The surface this binder covered, on a CoA-binding domain-containing protein from Cyanobacteriota, was mostly loops, with arginine and lysine side chains standing among a few hydrophobic ones. The design was a 74-residue minibinder that met it with two helices and the loop between them.

Target: MSTSYRDPAVIERVLAKTKYIAVVGHSPKPQRPSYQVARYMRQQGYIVYPVHPAAKEIDGQRCYARLADVPGPIDMVNVFRRSEFLPDLMNELLTIGTMSEVKCLWTQLGIYDAAVAHQAVDHGWQVVMDACLKIELQKNQR

Starting binder: MSPAEMRAEIEFNEYEIDLLEQSIAYYQGAIASGPPSDPLLLQPPSPAEKIRGYRGNIREDRERIAELRRALAQ

Computed backbone of the complex, before any changes:
Amino acid sequence: MSTSYRDPAVIERVLAKTKYIAVVGHSPKPQRPSYQVARYMRQQGYIVYPVHPAAKEIDGQRCYARLADVPGPIDMVNVFRRSEFLPDLMNELLTIGTMSEVKCLWTQLGIYDAAVAHQAVDHGWQVVMDACLKIELQKNQR
Amino acid sequence: MSPAEMRAEIEFNEYEIDLLEQSIAYYQGAIASGPPSDPLLLQPPSPAEKIRGYRGNIREDRERIAELRRALAQ
């Protein structure tokens, strides 16, 4: 099992099977990384549920304060939060009923926790860490 | 906006600053030691222009944090 959690085969599979992405830490500001990545994914046909602690709407779309508020289904959780919050996030993810069988945890650049990744894999999740969702999709397009 | 929502937004902006600082450190290293192995991370604008933009984003996030902290103190 890869300890980098950037296995190209896993990345290709989750990008092909994902339709619904919850972006945790989705900024409402167009110039921010999470907004730009989410916009790119929407442009590529993915459905994005924005999750942000205080924003009520982003570009006219409802923004959810918590993952538990997202109606689902959710195939992938794309994380823009510090690594130290990954244990609590994973514990929450193990309790919500809206995850599909794709069950992907994908953390952005600079966000990594090996113990959380191992916990996620043990519970049947597909895991990508420390990788930009937009960049990896661009690499996989021909 | 509730005090709980304000505190949550402060936390979000603090985490965004951390991610932006990591991106700055990455591109500062690229300038010092040559291009990174993944050319998609060096898409225009240039590394120097990316760093400038990220610093502007950090400034905005710090200003928002300060605004929210003042509101919480009322």

Every structure and binding verdict here was computed, and none was measured. Each mutant was made from the incumbent, the best design up to that point, and compared with it. All mutations are in the binder.

The first mutant paired Glu9Met in helix 1 with Asn57Arg in helix 2, and was predicted to be detrimental to binding. The model could not place it reliably. Glu9 had no lasting contact, whereas Asn57 had hydrogen-bonded to the target's Arg32 and Gln31 backbone. An arginine beside Arg32 may have been repelled, though neither mutation was tested alone.

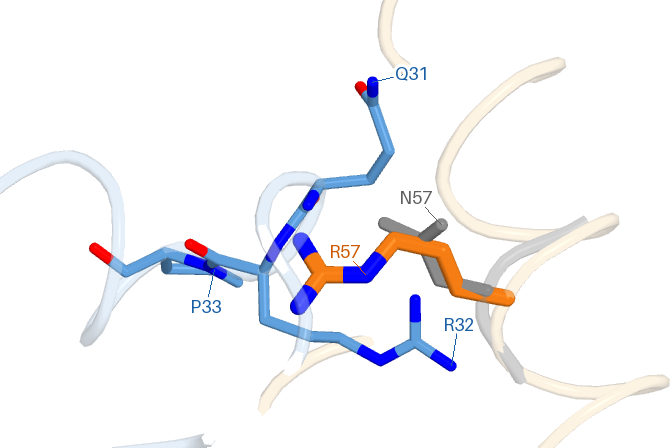
Asn57Arg overlaid on the earlier pose near target Gln31, Arg32 and Pro33, with the old side chain gray, the new one orange and target residues blue. Here and below, any dashes link polar atoms that lie close in one sampled model; the text goes by what most predictions agree on, which may be fewer bonds.

Phe12Arg with Tyr15Glu, both in helix 1, gave a large gain in predicted affinity and became the incumbent. Phe12 had lain against the target's Gly25, Ser27 and His52; in a shifted pose, Arg12 kept only His52. Glu15 rested against the target's Arg81 and Arg82 as tyrosine had, but added a salt bridge to Arg81 and a hydrogen bond to the Arg82 backbone. An acid plausibly suited that basic loop, though the credit belongs to the pair.

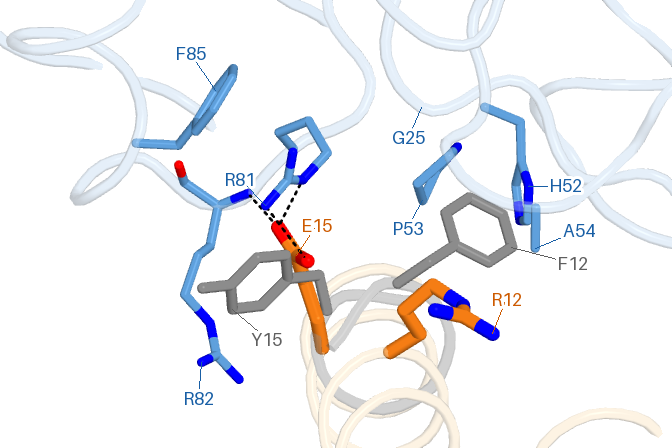
Phe12Arg and Tyr15Glu with target His52, Pro53, Arg81 and Arg82.

Per the model, Glu60His in helix 2 severely impaired recognition of the target. Glu60 had formed a salt bridge with the target's Arg32, which a mostly neutral histidine could not be expected to replace, and no dependable complex emerged.

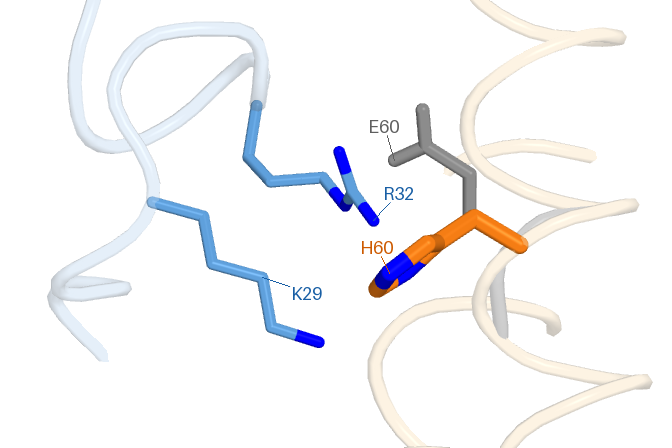
Glu60His overlaid on the earlier pose beside target Lys29 and Arg32.

Ser23Asn in helix 1 was predicted to be beneficial and was carried forward. Serine had grazed the target's Leu109, and asparagine brushed Pro33 as well. It may have filled the space better, but such faint contacts explain little.

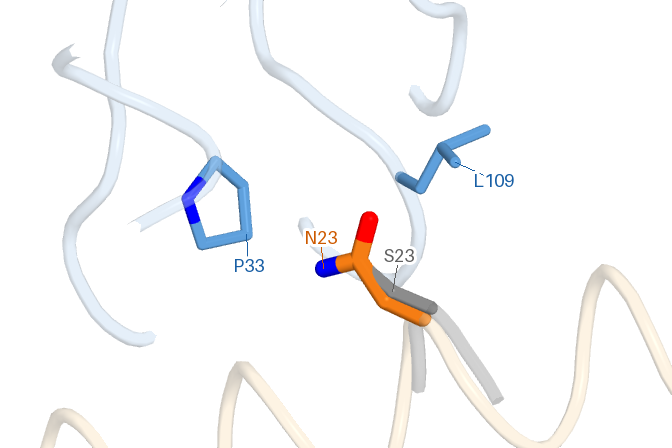
Ser23Asn with target Pro33 and Leu109.

Glu16Gln in helix 1 with Leu40Gln in the loop yielded a far looser predicted binder, with no trustworthy placement. Glu16 had hydrogen-bonded to the target's Ser27 and paired with Arg32, while Leu40 had leaned on the target's Gln138 and Lys139. Losing either the charge or the hydrophobic side chain could have been responsible.

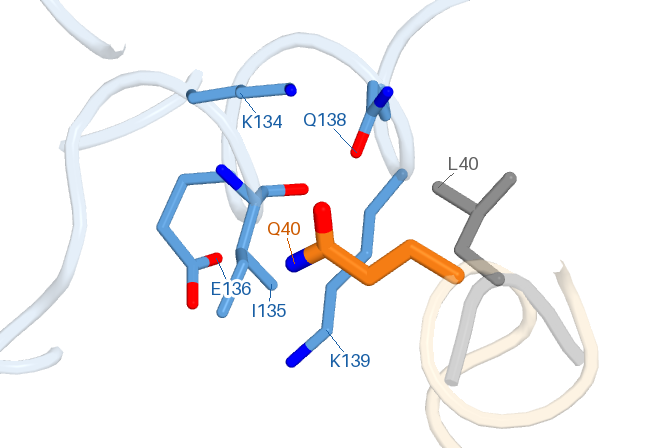
Leu40Gln overlaid on the earlier pose near target Ile135, Gln138 and Lys139.

As far as predicted binding went, Arg12Ser with Glu15Asp was detrimental. Ser12 hydrogen-bonded to the target's His52 but gave up arginine's packing against His52 and Pro53. Asp15 kept glutamate's interactions and added a salt bridge to the target's Arg82. The lost packing is a possible cause; the extra ion pair did not secure a better result.

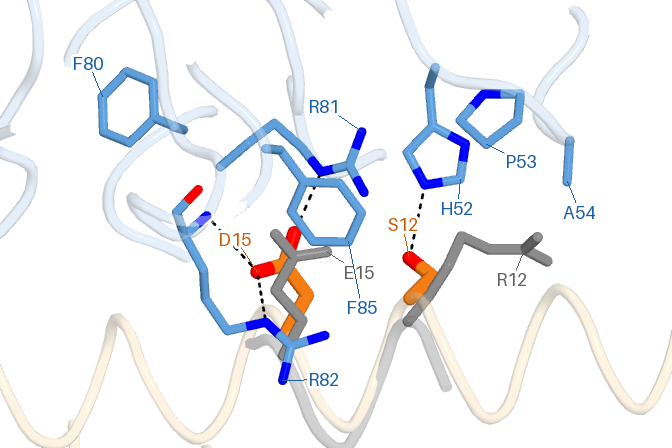
Arg12Ser and Glu15Asp with target His52, Pro53, Arg81 and Arg82.

The mutant with Leu19Val and Gln22Met, both in helix 1, was expected to lose much of its affinity, and its position on the target was uncertain. Leu19 had nestled against the target's Phe80, Arg81 and Ile111, and Gln22 against Gly110. The shorter valine may have fallen short of that patch, but methionine could also have contributed.

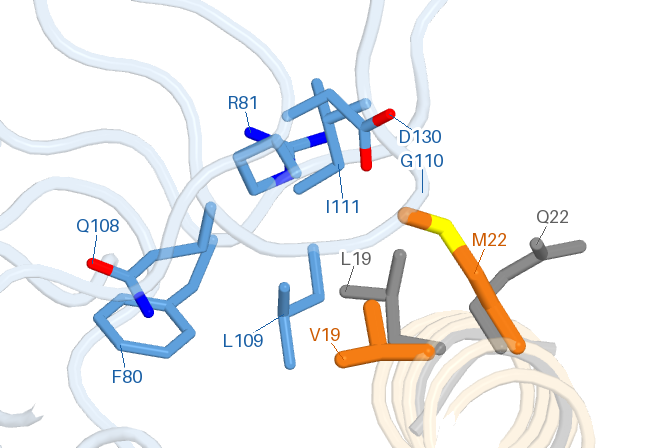
Leu19Val and Gln22Met overlaid on the earlier pose near target Phe80, Arg81, Gly110 and Ile111.

In the model, Asn23Ala badly weakened recognition. Alanine lost asparagine's light touch on the target's Pro33 and Leu109, a change too small to account for so large a drop.

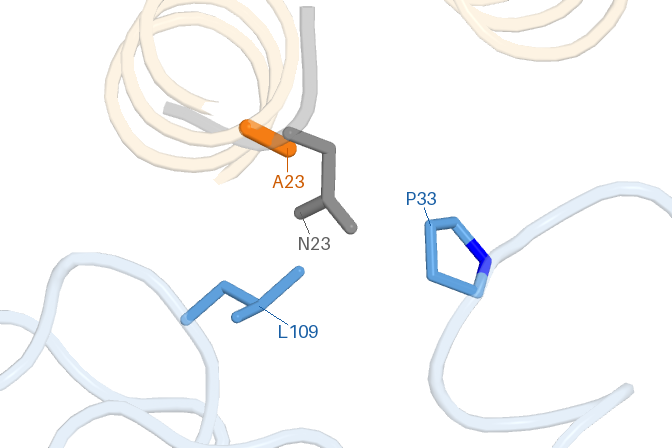
Asn23Ala with target Pro33 and Leu109.

Asp61Gln in helix 2 was predicted to be highly detrimental. Asp61 had formed salt bridges with the target's Lys29 and Arg32, and with glutamine the model found no convincing arrangement. Glutamine is polar but uncharged, which suggests that the negative charge mattered.

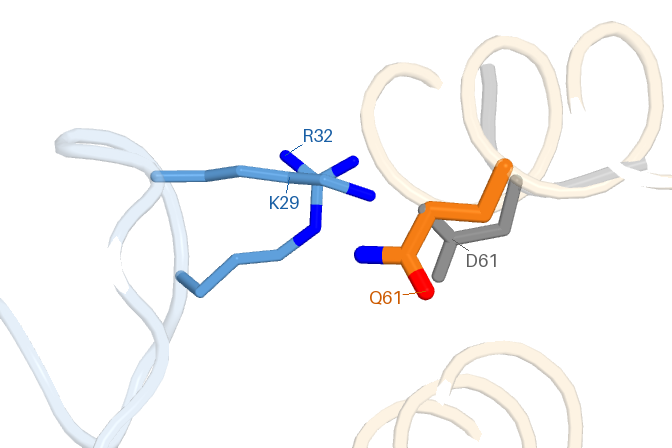
Asp61Gln overlaid on the earlier pose beside target Lys29 and Arg32.

Gln22Asn with Leu41Met in the loop yielded a tighter predicted binder, which took over as incumbent. Gln22 had rested on the target's Gly110; the shorter Asn22 kept that contact, settled against Leu109 and hydrogen-bonded to its backbone. Position 41 had no persistent contact before or after, so Asn22 was the likelier contributor, although it was not isolated.

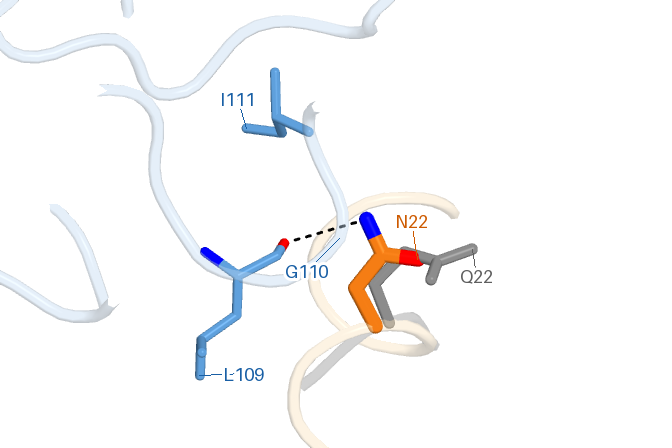
Gln22Asn with target Leu109, Gly110 and Ile111.

For modelled binding, Leu19Ala was very damaging. Alanine lost leucine's contacts with the target's Phe80, Arg81 and Ile111, and the binder's Tyr54 came away from Pro33. A new hydrogen bond from the binder's Glu14 backbone to Arg82 did not compensate. This position apparently needed hydrophobic bulk.

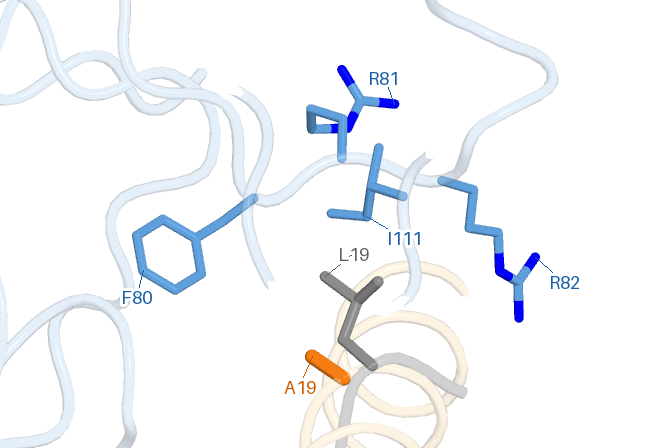
Leu19Ala with target Phe80, Arg81, Arg82 and Ile111.

The Glu14Lys mutant, altered in helix 1, was expected to keep about the incumbent's affinity, and was not adopted. Glu14 had only skimmed the target's Arg82, and lysine made no sustained contact. The position was probably peripheral enough to tolerate a charge reversal.

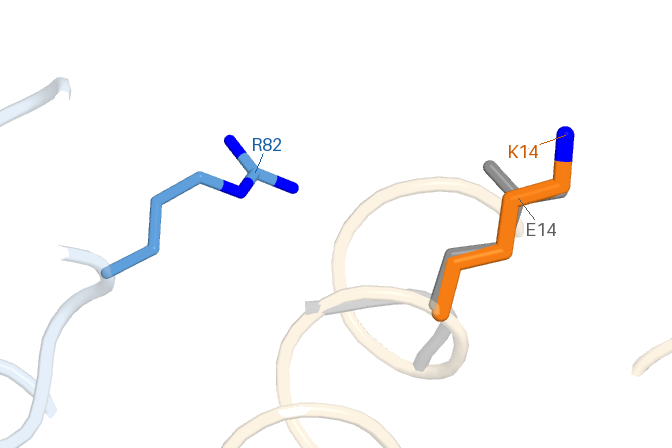
Glu14Lys beside target Arg82.

Arg12Gly with Glu16Lys sharply impaired predicted recognition, leaving no credible docking. Glycine removed the side chain that had met the target's His52 and Pro53, and could have loosened the helix. Lysine put a positive charge where Glu16 had paired with the target's Lys29 and Arg32 and hydrogen-bonded to Ser27. Either might have done the damage.

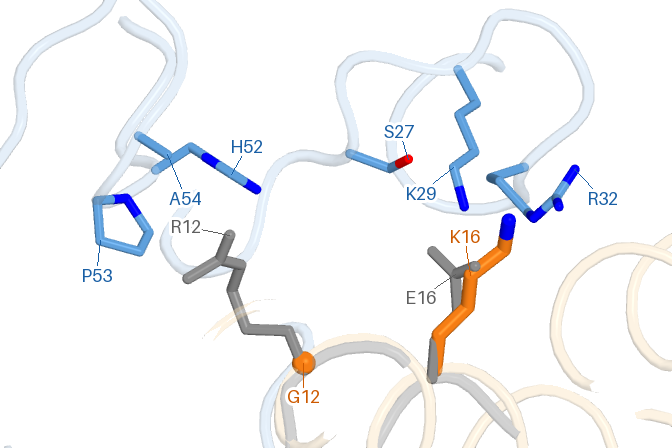
Arg12Gly and Glu16Lys overlaid on the earlier pose near target Ser27, Lys29, Arg32 and His52.

Asn57Leu with Asp61Ala was predicted to hurt binding greatly. Leu57 lay against the target's Gln31, dropping the packing and backbone hydrogen bond that position 57 had made with Arg32. Ala61 just reached Arg32 and had no salt bridges. Elsewhere, the binder's Asn13 lost its hydrogen bond to Lys29, and Tyr54 left Pro33. The result agreed with a need for acid at 61, without separating the mutations.

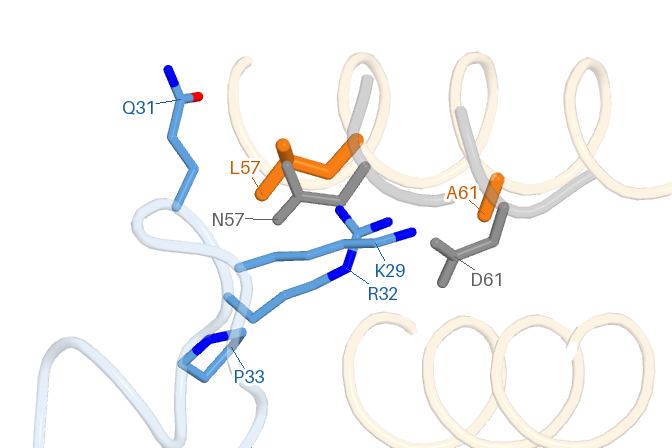
Asn57Leu and Asp61Ala with target Lys29, Gln31, Arg32 and Pro33.

Leu19Met with Asn23Arg produced a much looser binder in the model. Methionine retained leucine's partners, while Arg23 pressed against the target's Pro33 and Leu109 and hydrogen-bonded to Gln108. The binder's Asn22 lost its packing against Leu109, perhaps crowded by arginine, but the contacts do not explain the size of the loss.

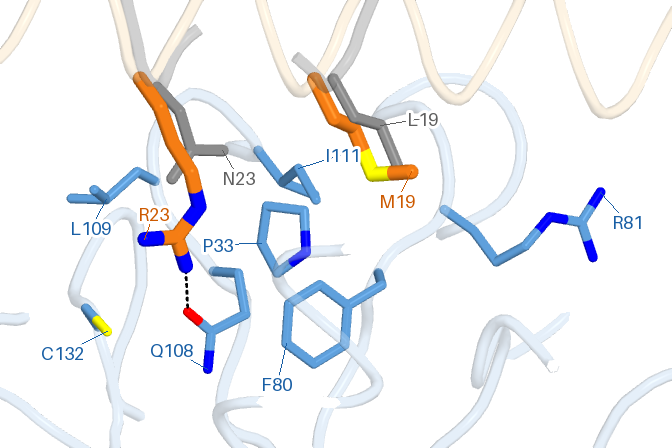
Leu19Met and Asn23Arg with target Pro33, Phe80, Gln108, Leu109 and Ile111.

In binding terms, Arg12Glu with Asn22Gln was computed to be detrimental. Glu12 exchanged packing against the target's His52 and Pro53 for a hydrogen bond to His52 and a salt bridge to Arg32. Meanwhile the binder's Glu16 lost its bonds to Arg32 and Ser27, so the new acid may merely have displaced an existing one. Gln22 also surrendered asparagine's hold on the target's Leu109.

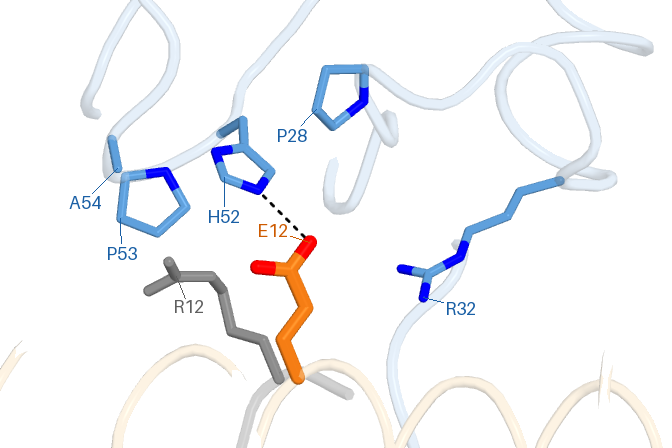
Arg12Glu with target Arg32, His52 and Pro53.

Tyr27Ser in helix 1 with Asp61Gly was expected to cost a great deal of affinity, and no reliable complex was found. Tyr27 had made only glancing contact with the target's Ile135. Removing Asp61's salt bridges to Lys29 and Arg32 was the more obvious suspect, though either mutation might also have disturbed the binder's fold.

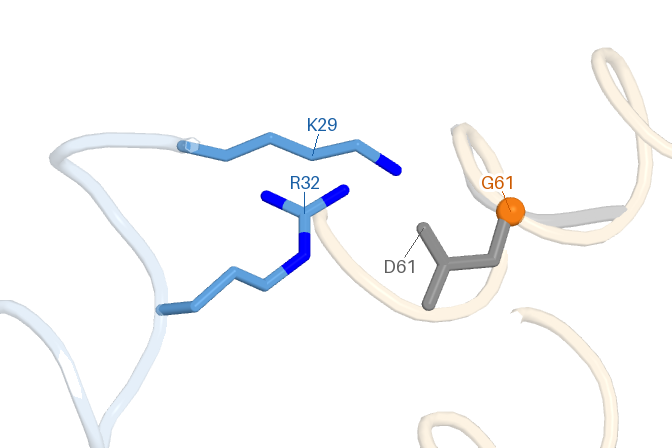
Asp61Gly overlaid on the earlier pose beside target Lys29 and Arg32.

According to the model, Glu14Lys with Glu15Thr greatly impaired recognition, and the binding mode was unresolved. Glu14Lys alone had been about neutral, which pointed to Glu15Thr or the combination. Threonine could not reproduce Glu15's salt bridge to the target's Arg81, and was probably too short to reach the Arg82 backbone.

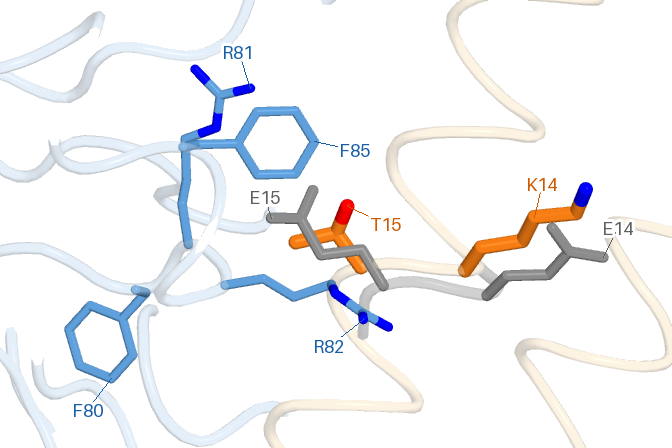
Glu14Lys and Glu15Thr overlaid on the earlier pose near target Phe80, Arg81 and Arg82.

The best design overall carried Phe12Arg, Tyr15Glu, Gln22Asn, Ser23Asn and Leu41Met. It was predicted to bind far better than the start, with a confidently modelled interface.

Final binder: MSPAEMRAEIERNEEEIDLLENNIAYYQGAIASGPPSDPLMLQPPSPAEKIRGYRGNIREDRERIAELRRALAQ

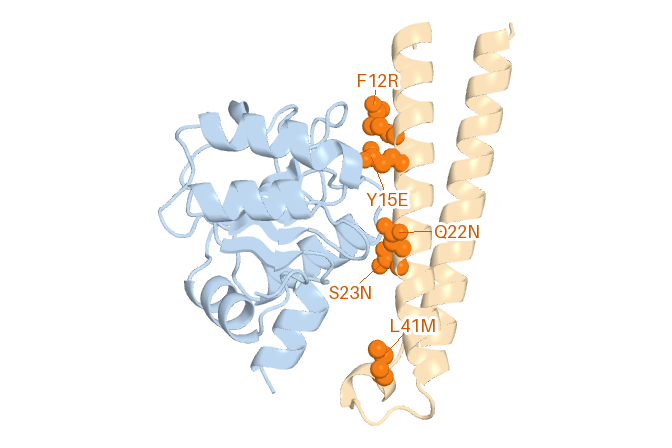
The final complex, with the target pale blue, the binder pale orange and side chains that differ from the start as orange spheres.

For this target, the predictions favored acids facing the basic loops: binder Glu16, Glu60 and Asp61 around the target's Lys29 and Arg32, and Glu15 and Asp18 at Arg81 and Arg82. Single mutations supported Glu60 and Asp61 directly; the case for Glu15 and Glu16 came from double mutants, and Asp18 was never varied. They also favored a leucine-sized hydrophobic side chain at binder position 19, against the target's Phe80 and Ile111.

Around those anchors, the preferred binder had asparagine at 22 bonding to the target's Leu109 backbone, asparagine at 23 near Pro33, and asparagine at 57 beside Arg32. With less certainty, the predictions favored a long side chain such as arginine at 12, lying against the target's His52 and Pro53. Position 14 tolerated lysine. The changes to avoid were neutralizing or reversing the interface acids, shrinking Leu19 or Asn23, and adding polar contacts at the expense of those already in place.